Target, the FlgN protein of Desulfuromonas thiophila: MSDPLTEELQKTLQASLTRYLAMEALLQRLEAALAGPEEALPPLVVELSQAQRILEREEEPVAVLLQQGAALVQHPLARQRQAAMARVLELNRLLLPRINGMMALLSHELKELRDGRTGISGYRSTGASARRERITA

Starting binder, a 72-residue minibinder: DVAEVRERFRRLRQLRRETEKAVDQAKRKLRAENADDDSEETDAAQERYETLMEAYAELKNLEIYPTDLRDQ

The site is a long helical surface. A hydrophobic strip runs from target M85 through L96 and M103 to L110 and faces the binder's second helix, while the first helix meets a charged stretch around target R53, E56 and E60. The structures here are modelled, so every effect on binding is a prediction, not a measurement. Substitutions are always in the binder, and each design is made from and compared with the best so far, the reference.

## Design 1

F9R replaces a ring lying on target E59, E60 and A63, and R48L removes a salt bridge to target E38. The modelled interaction gets weaker. R9 keeps only E60, and L48 still packs but cannot pair charges. Either loss could be responsible.

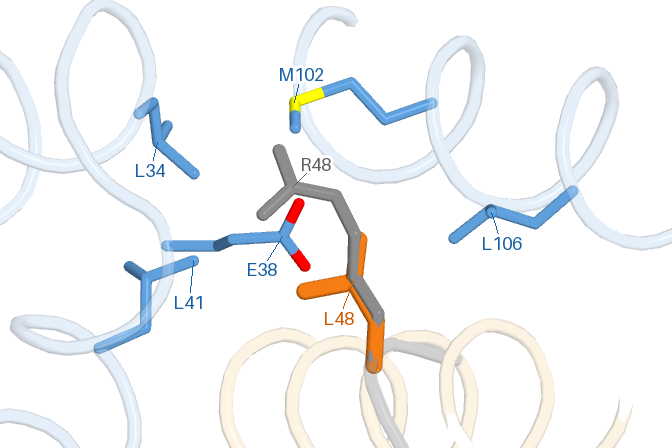
R48L near target E38 and L106, with the old side chain gray, the new one orange and target residues blue. Dashes in these pictures mark polar contacts in a single prediction; the discussion ignores those that don't recur across predictions.

## Design 2

R48H changes the same salt-bridging arginine, N61L a residue grazing target Q52, and L62Q a leucine against target M23, V88 and N92. The modelled interaction strengthens, and this becomes the reference. H48 packs without the bridge, L61 remains peripheral, and Q62 hydrogen-bonds to target Q52 and N92. Pairing amides is a plausible gain, but no substitution is isolated.

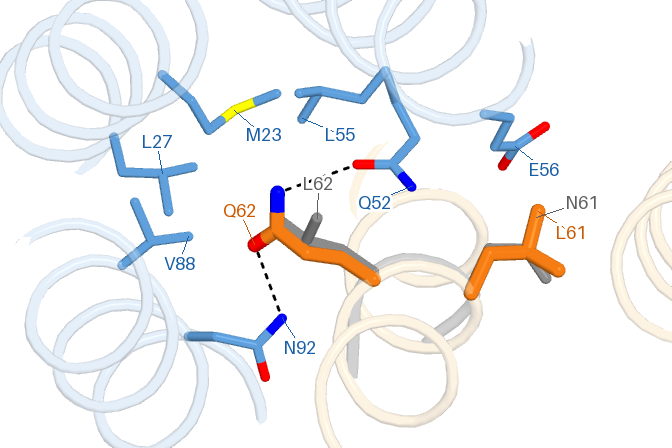
L62Q and N61L beside target M23, Q52, V88 and N92.

## Design 3

R13N removes a salt bridge to target E60, and E63Y replaces a glutamate resting on target L96. The modelled interaction is far weaker, and the binder shifts. N13 only brushes target E56, while Y63 reaches target L27, N92 and L96. The lost bridge or the ring's bulk may unseat the helices.

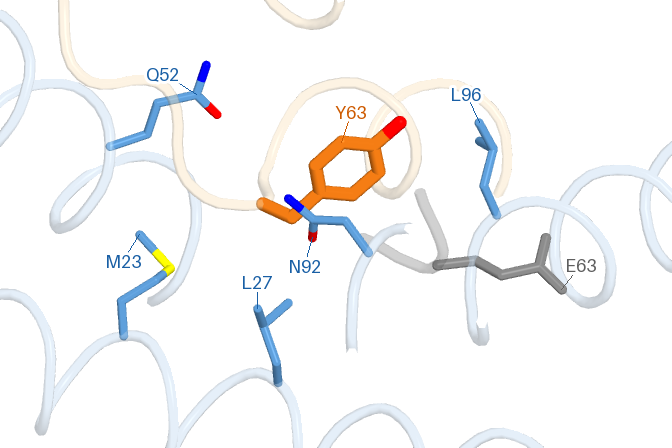
E63Y near target L27, N92 and L96, with the two designs superposed.

## Design 4

L69F changes a contact with target M85, and Q72M a terminal residue skimming target L66 and V73. The modelled interaction holds steady. Neither new side chain finds a lasting partner, so this tail probably contributes little.

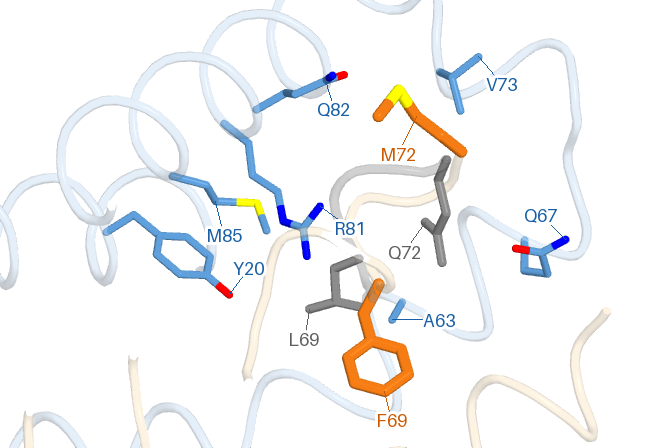
L69F and Q72M near target Q67, V73 and M85.

## Design 5

R6A shortens a residue on target V64, L59K replaces a leucine against target N92, L95 and L96, and E63K reverses a charge beside L96. The modelled interaction weakens sharply, with no reliable placement of the binder. Burying lysine among leucines is a likely cost, though the other changes may add to it.

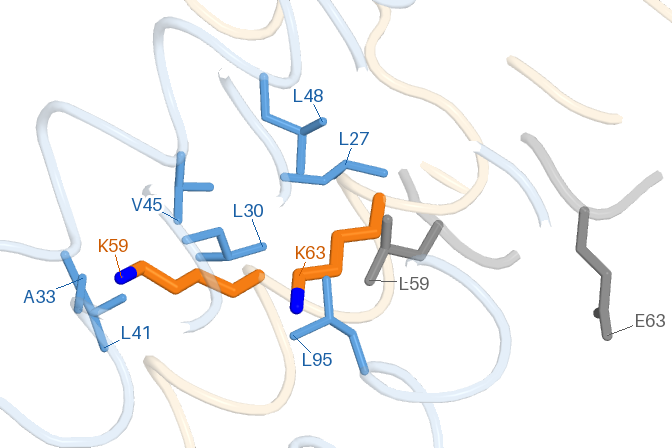
L59K and E63K overlaid on the earlier pose, near target L27, L48 and L95.

## Design 6

E58N alters a hydrogen-bond partner of target S49, K60R a contact with target L96, and L69W the contact with target M85. Little changes in the modelled interaction. N58 packs without the hydrogen bond, R60 stays on L96, and W69 turns to target A63. The bond appears dispensable.

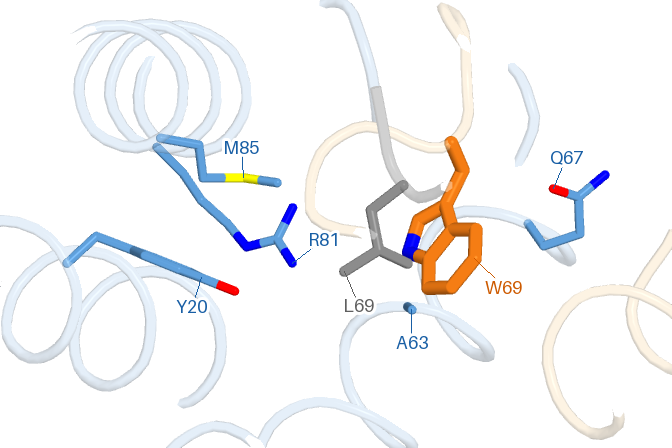
L69W near target A63, Q67 and M85.

## Design 7

H48W enlarges a residue on target E38 and L106, L52W one on target I99, M102 and M103, and M53I branches another on M103. The result is a weaker modelled interaction. W52 reaches target L30, L34 and L41, W48 trades E38 for L41, and I53 nearly loses M103. Neighbouring tryptophans may crowd each other despite the added contacts.

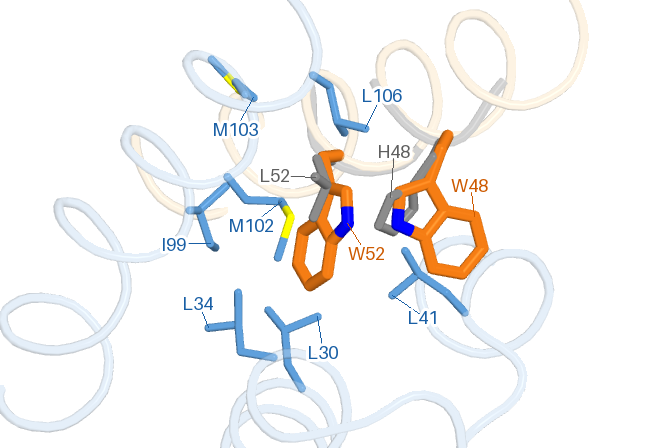
L52W and H48W among target L34, L41, M102 and L106.

## Design 8

Q62L gives up the hydrogen bonds to target Q52 and N92, and Y65L replaces a tyrosine that touches target E59 and bonds to the target's L55 backbone. The modelled interaction is about the same. Both leucines still pack, suggesting these bonds are not essential and casting doubt on Q62 as the source of design 2's gain.

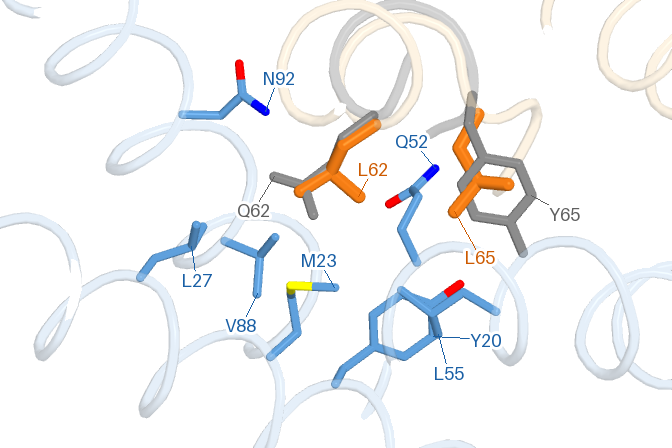
Q62L and Y65L near target M23, Q52, L55 and N92.

## Design 9

D1S changes a residue grazing target Q67, N34V removes a hydrogen bond to target R114, and A45L enlarges a contact with target L110. There is no real change in the modelled interaction. L45 adds target E109 and V34 brushes L110, perhaps merely offsetting the lost bond.

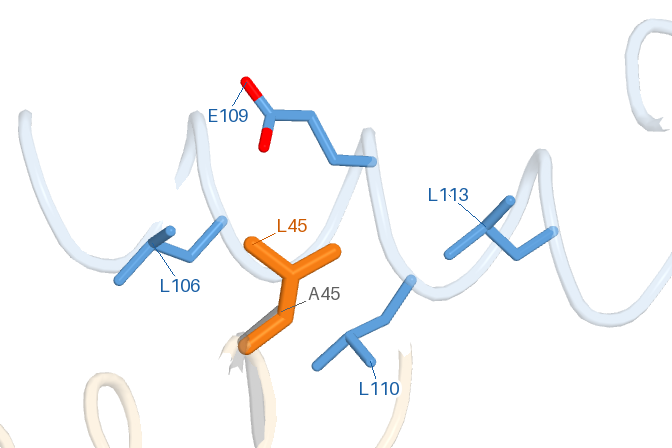
A45L beside target E109, L110 and L113.

## Design 10

V2S replaces a valine on target V64, Q67 and Q68, H48K the histidine on target E38 and L106, and K60V the lysine on target L96. The modelled interaction stays level. K48 keeps its partners, while S2 and V60 barely reach theirs, so close packing at those two positions seems optional.

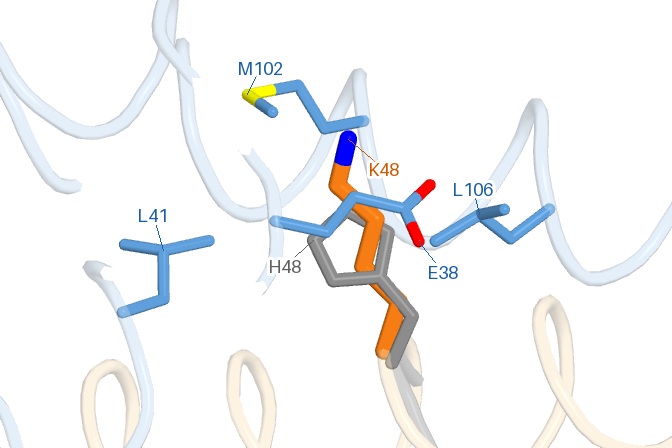
H48K near target E38 and L106.

## Design 11

V5W enlarges a contact with target A63 and Q67, L52W the one with target I99, M102 and M103, and L69Y the one with target M85. This leaves the modelled interaction much as it was. W5 keeps its partners, Y69 moves to target Q82 and A86, and W52 again reaches target L30 and L34. Tryptophan can apparently fit here, so design 7's loss probably involved H48W or M53I.

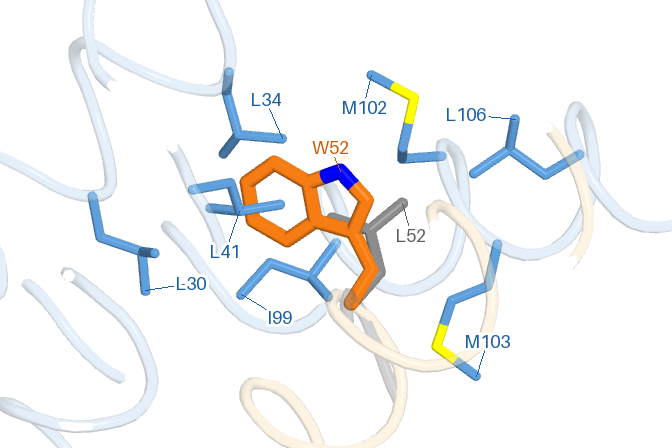
L52W among target L30, L34, L41 and I99.

## Design 12

R16V removes a salt bridge to target E56, A45G a methyl against target L110, and E58D shortens the partner of target S49. The modelled interaction becomes much weaker, and no dependable pose emerges. Beyond the lost bridge, all three replacements favor helix less, which may destabilize the binder.

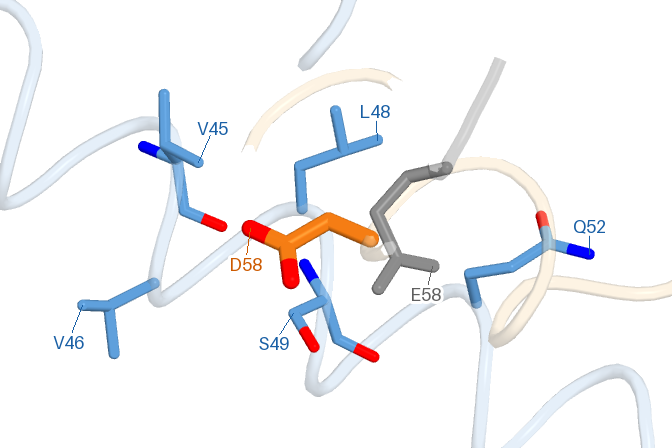
E58D overlaid on the earlier pose, near target L48, S49 and Q52.

## Design 13

R6Q changes the contact with target V64, E33D shortens the partner of target R114, and E63M replaces the glutamate on target L96. A far weaker modelled interaction follows, with the binder's position uncertain. Positions 6 and 63 also changed together in design 5, so either may matter, perhaps through charge.

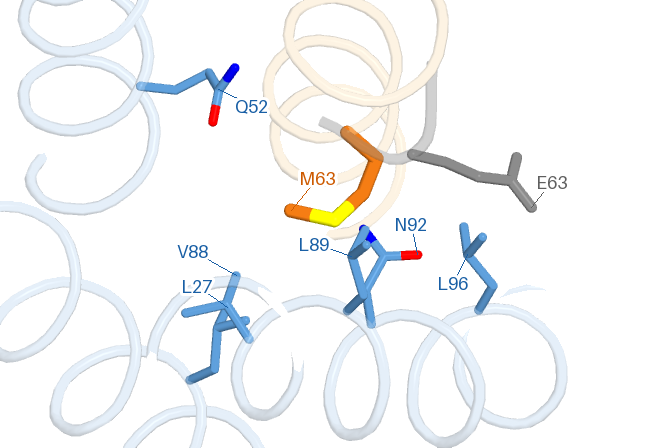
E63M overlaid on the earlier pose, near target N92 and L96.

## Design 14

E20K reverses the charge paired with target R53, Q46L alters a residue grazing target L110, and Y56D removes a ring spanning target L96, I99, N100 and M103. The modelled interaction barely moves. K20 disengages, L46 settles on L110, and D56 keeps only M103. The contacts do not explain why so much loss is tolerated.

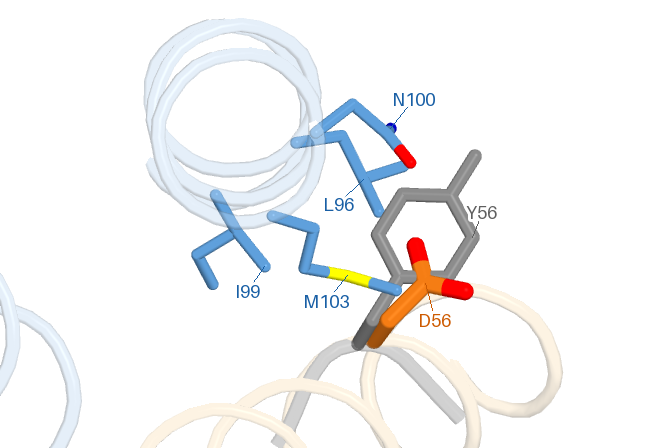
Y56D near target L96, I99, N100 and M103.

## Design 15

D1S and Q72L change the termini, which skim target Q67 and V73 respectively, and A45L enlarges the contact with target L110. The modelled interaction is essentially unchanged. The termini stay loose and L45 again adds target E109, this time with binder N34 intact, so the extra packing seems worth little.

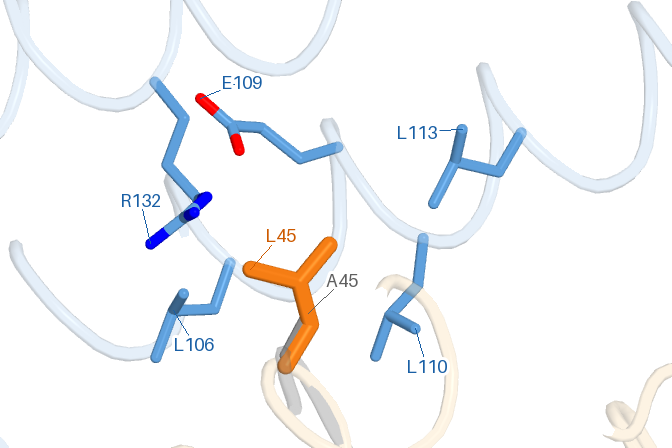
A45L near target L106, E109 and L110.

## Design 16

E33Q and E58Q neutralize the partners of target R114 and S49. The modelled interaction gets neither stronger nor weaker. Q33 hardly touches R114, and Q58 packs without the hydrogen bond but no longer places a negative charge near target E56. Neither acid appears necessary.

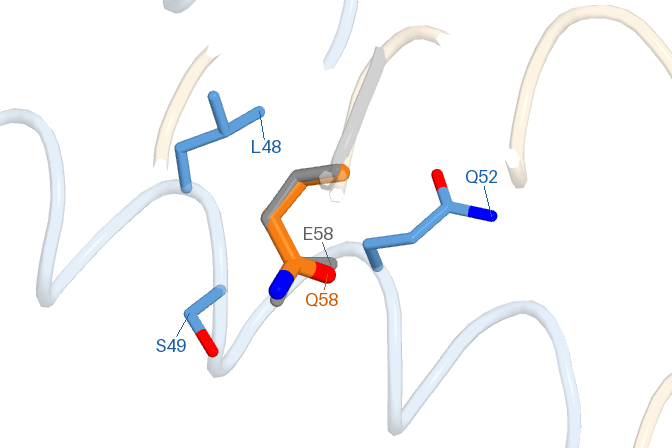
E58Q beside target L48, S49 and Q52.

## Design 17

R16W replaces the arginine bridging to target E56, M53V shortens a contact with target M103, and E63Y changes the glutamate on target L96. The modelled interaction weakens greatly, and the pose moves. W16 and V53 lose steady contact, while Y63 lies on target N92 and L96. The shift echoes design 3, implicating Y63, although both designs also lose a salt bridge.

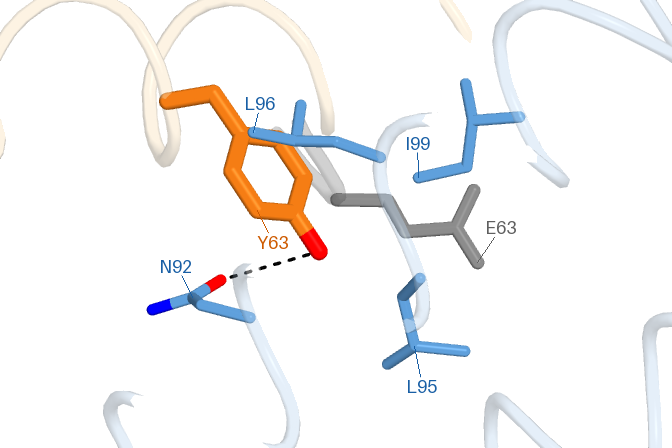
E63Y near target N92, L95 and L96, with the two designs superposed.

## Design 18

V2I enlarges the valine on target V64, Y56L replaces the ring on target I99 and M103, and L59M the leucine on target L95 and L96. The modelled interaction is much weaker, with no trustworthy pose. Since positions 2 and 56 tolerated harsher changes, suspicion falls on L59M; the pocket may need leucine's branched shape.

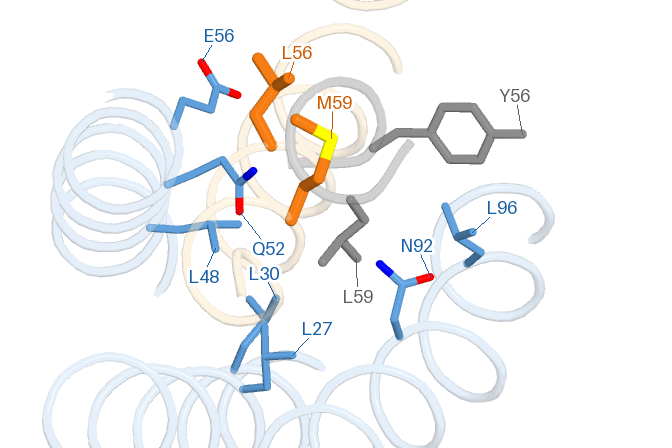
L59M and Y56L overlaid on the earlier pose, near target L48, N92 and L96.

## Design 19

Y65L replaces the tyrosine on target L55 and E59, and P66I a proline touching target L89. The modelled interaction gets stronger, making this the reference. L65 keeps L55, I66 packs among target Y20, M85, V88 and L89, and binder E63 gains a salt bridge to target R93. Y65L brought no evident gain in design 8, so isoleucine filling a hydrophobic patch is the likelier cause.

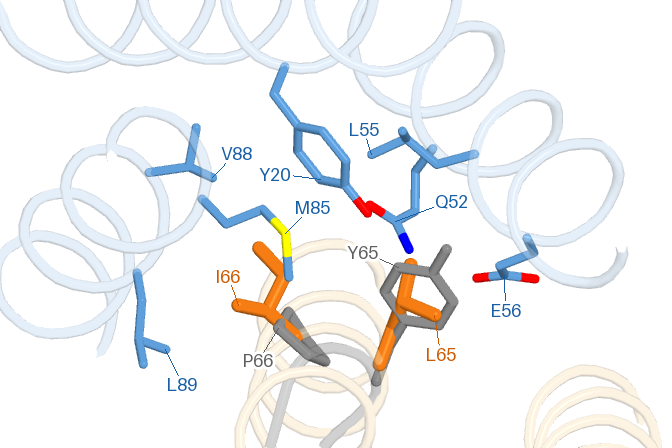
Y65L and P66I near target Y20, L55, M85, V88 and L89.

## What the target wants

The best design is design 19: DVAEVRERFRRLRQLRRETEKAVDQAKRKLRAENADDDSEETDAAQEHYETLMEAYAELKLQEILITDLRDQ

It carries R48H, N61L, L62Q, Y65L and P66I, and its predicted interaction is far stronger than the start's, with a confidently modelled interface.

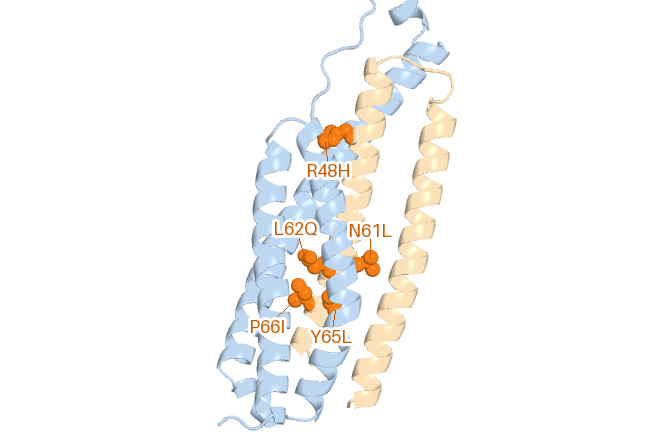
The final complex, with the target pale blue, the binder pale orange and side chains that differ from the start as orange spheres.

The predictions favor hydrophobic side chains along the target's strip: binder L59 against target L95 and L96, I66 in the patch around target V88, and leucine or tryptophan at binder position 52. Position 62 accepts glutamine or leucine, and position 48 histidine or lysine. They also favor keeping binder E63 near target R93, and R6, F9, R13 and R16 facing the target's acidic E56, E59 and E60.

The models argue against replacing binder L59 or E63, stripping those arginines, or putting tryptophans at both 48 and 52, though each warning rests on combined substitutions. The termini and binder positions 58, 60 and 69 appear tolerant, and extra bulk at 5, 45 or 69 brings no predicted gain.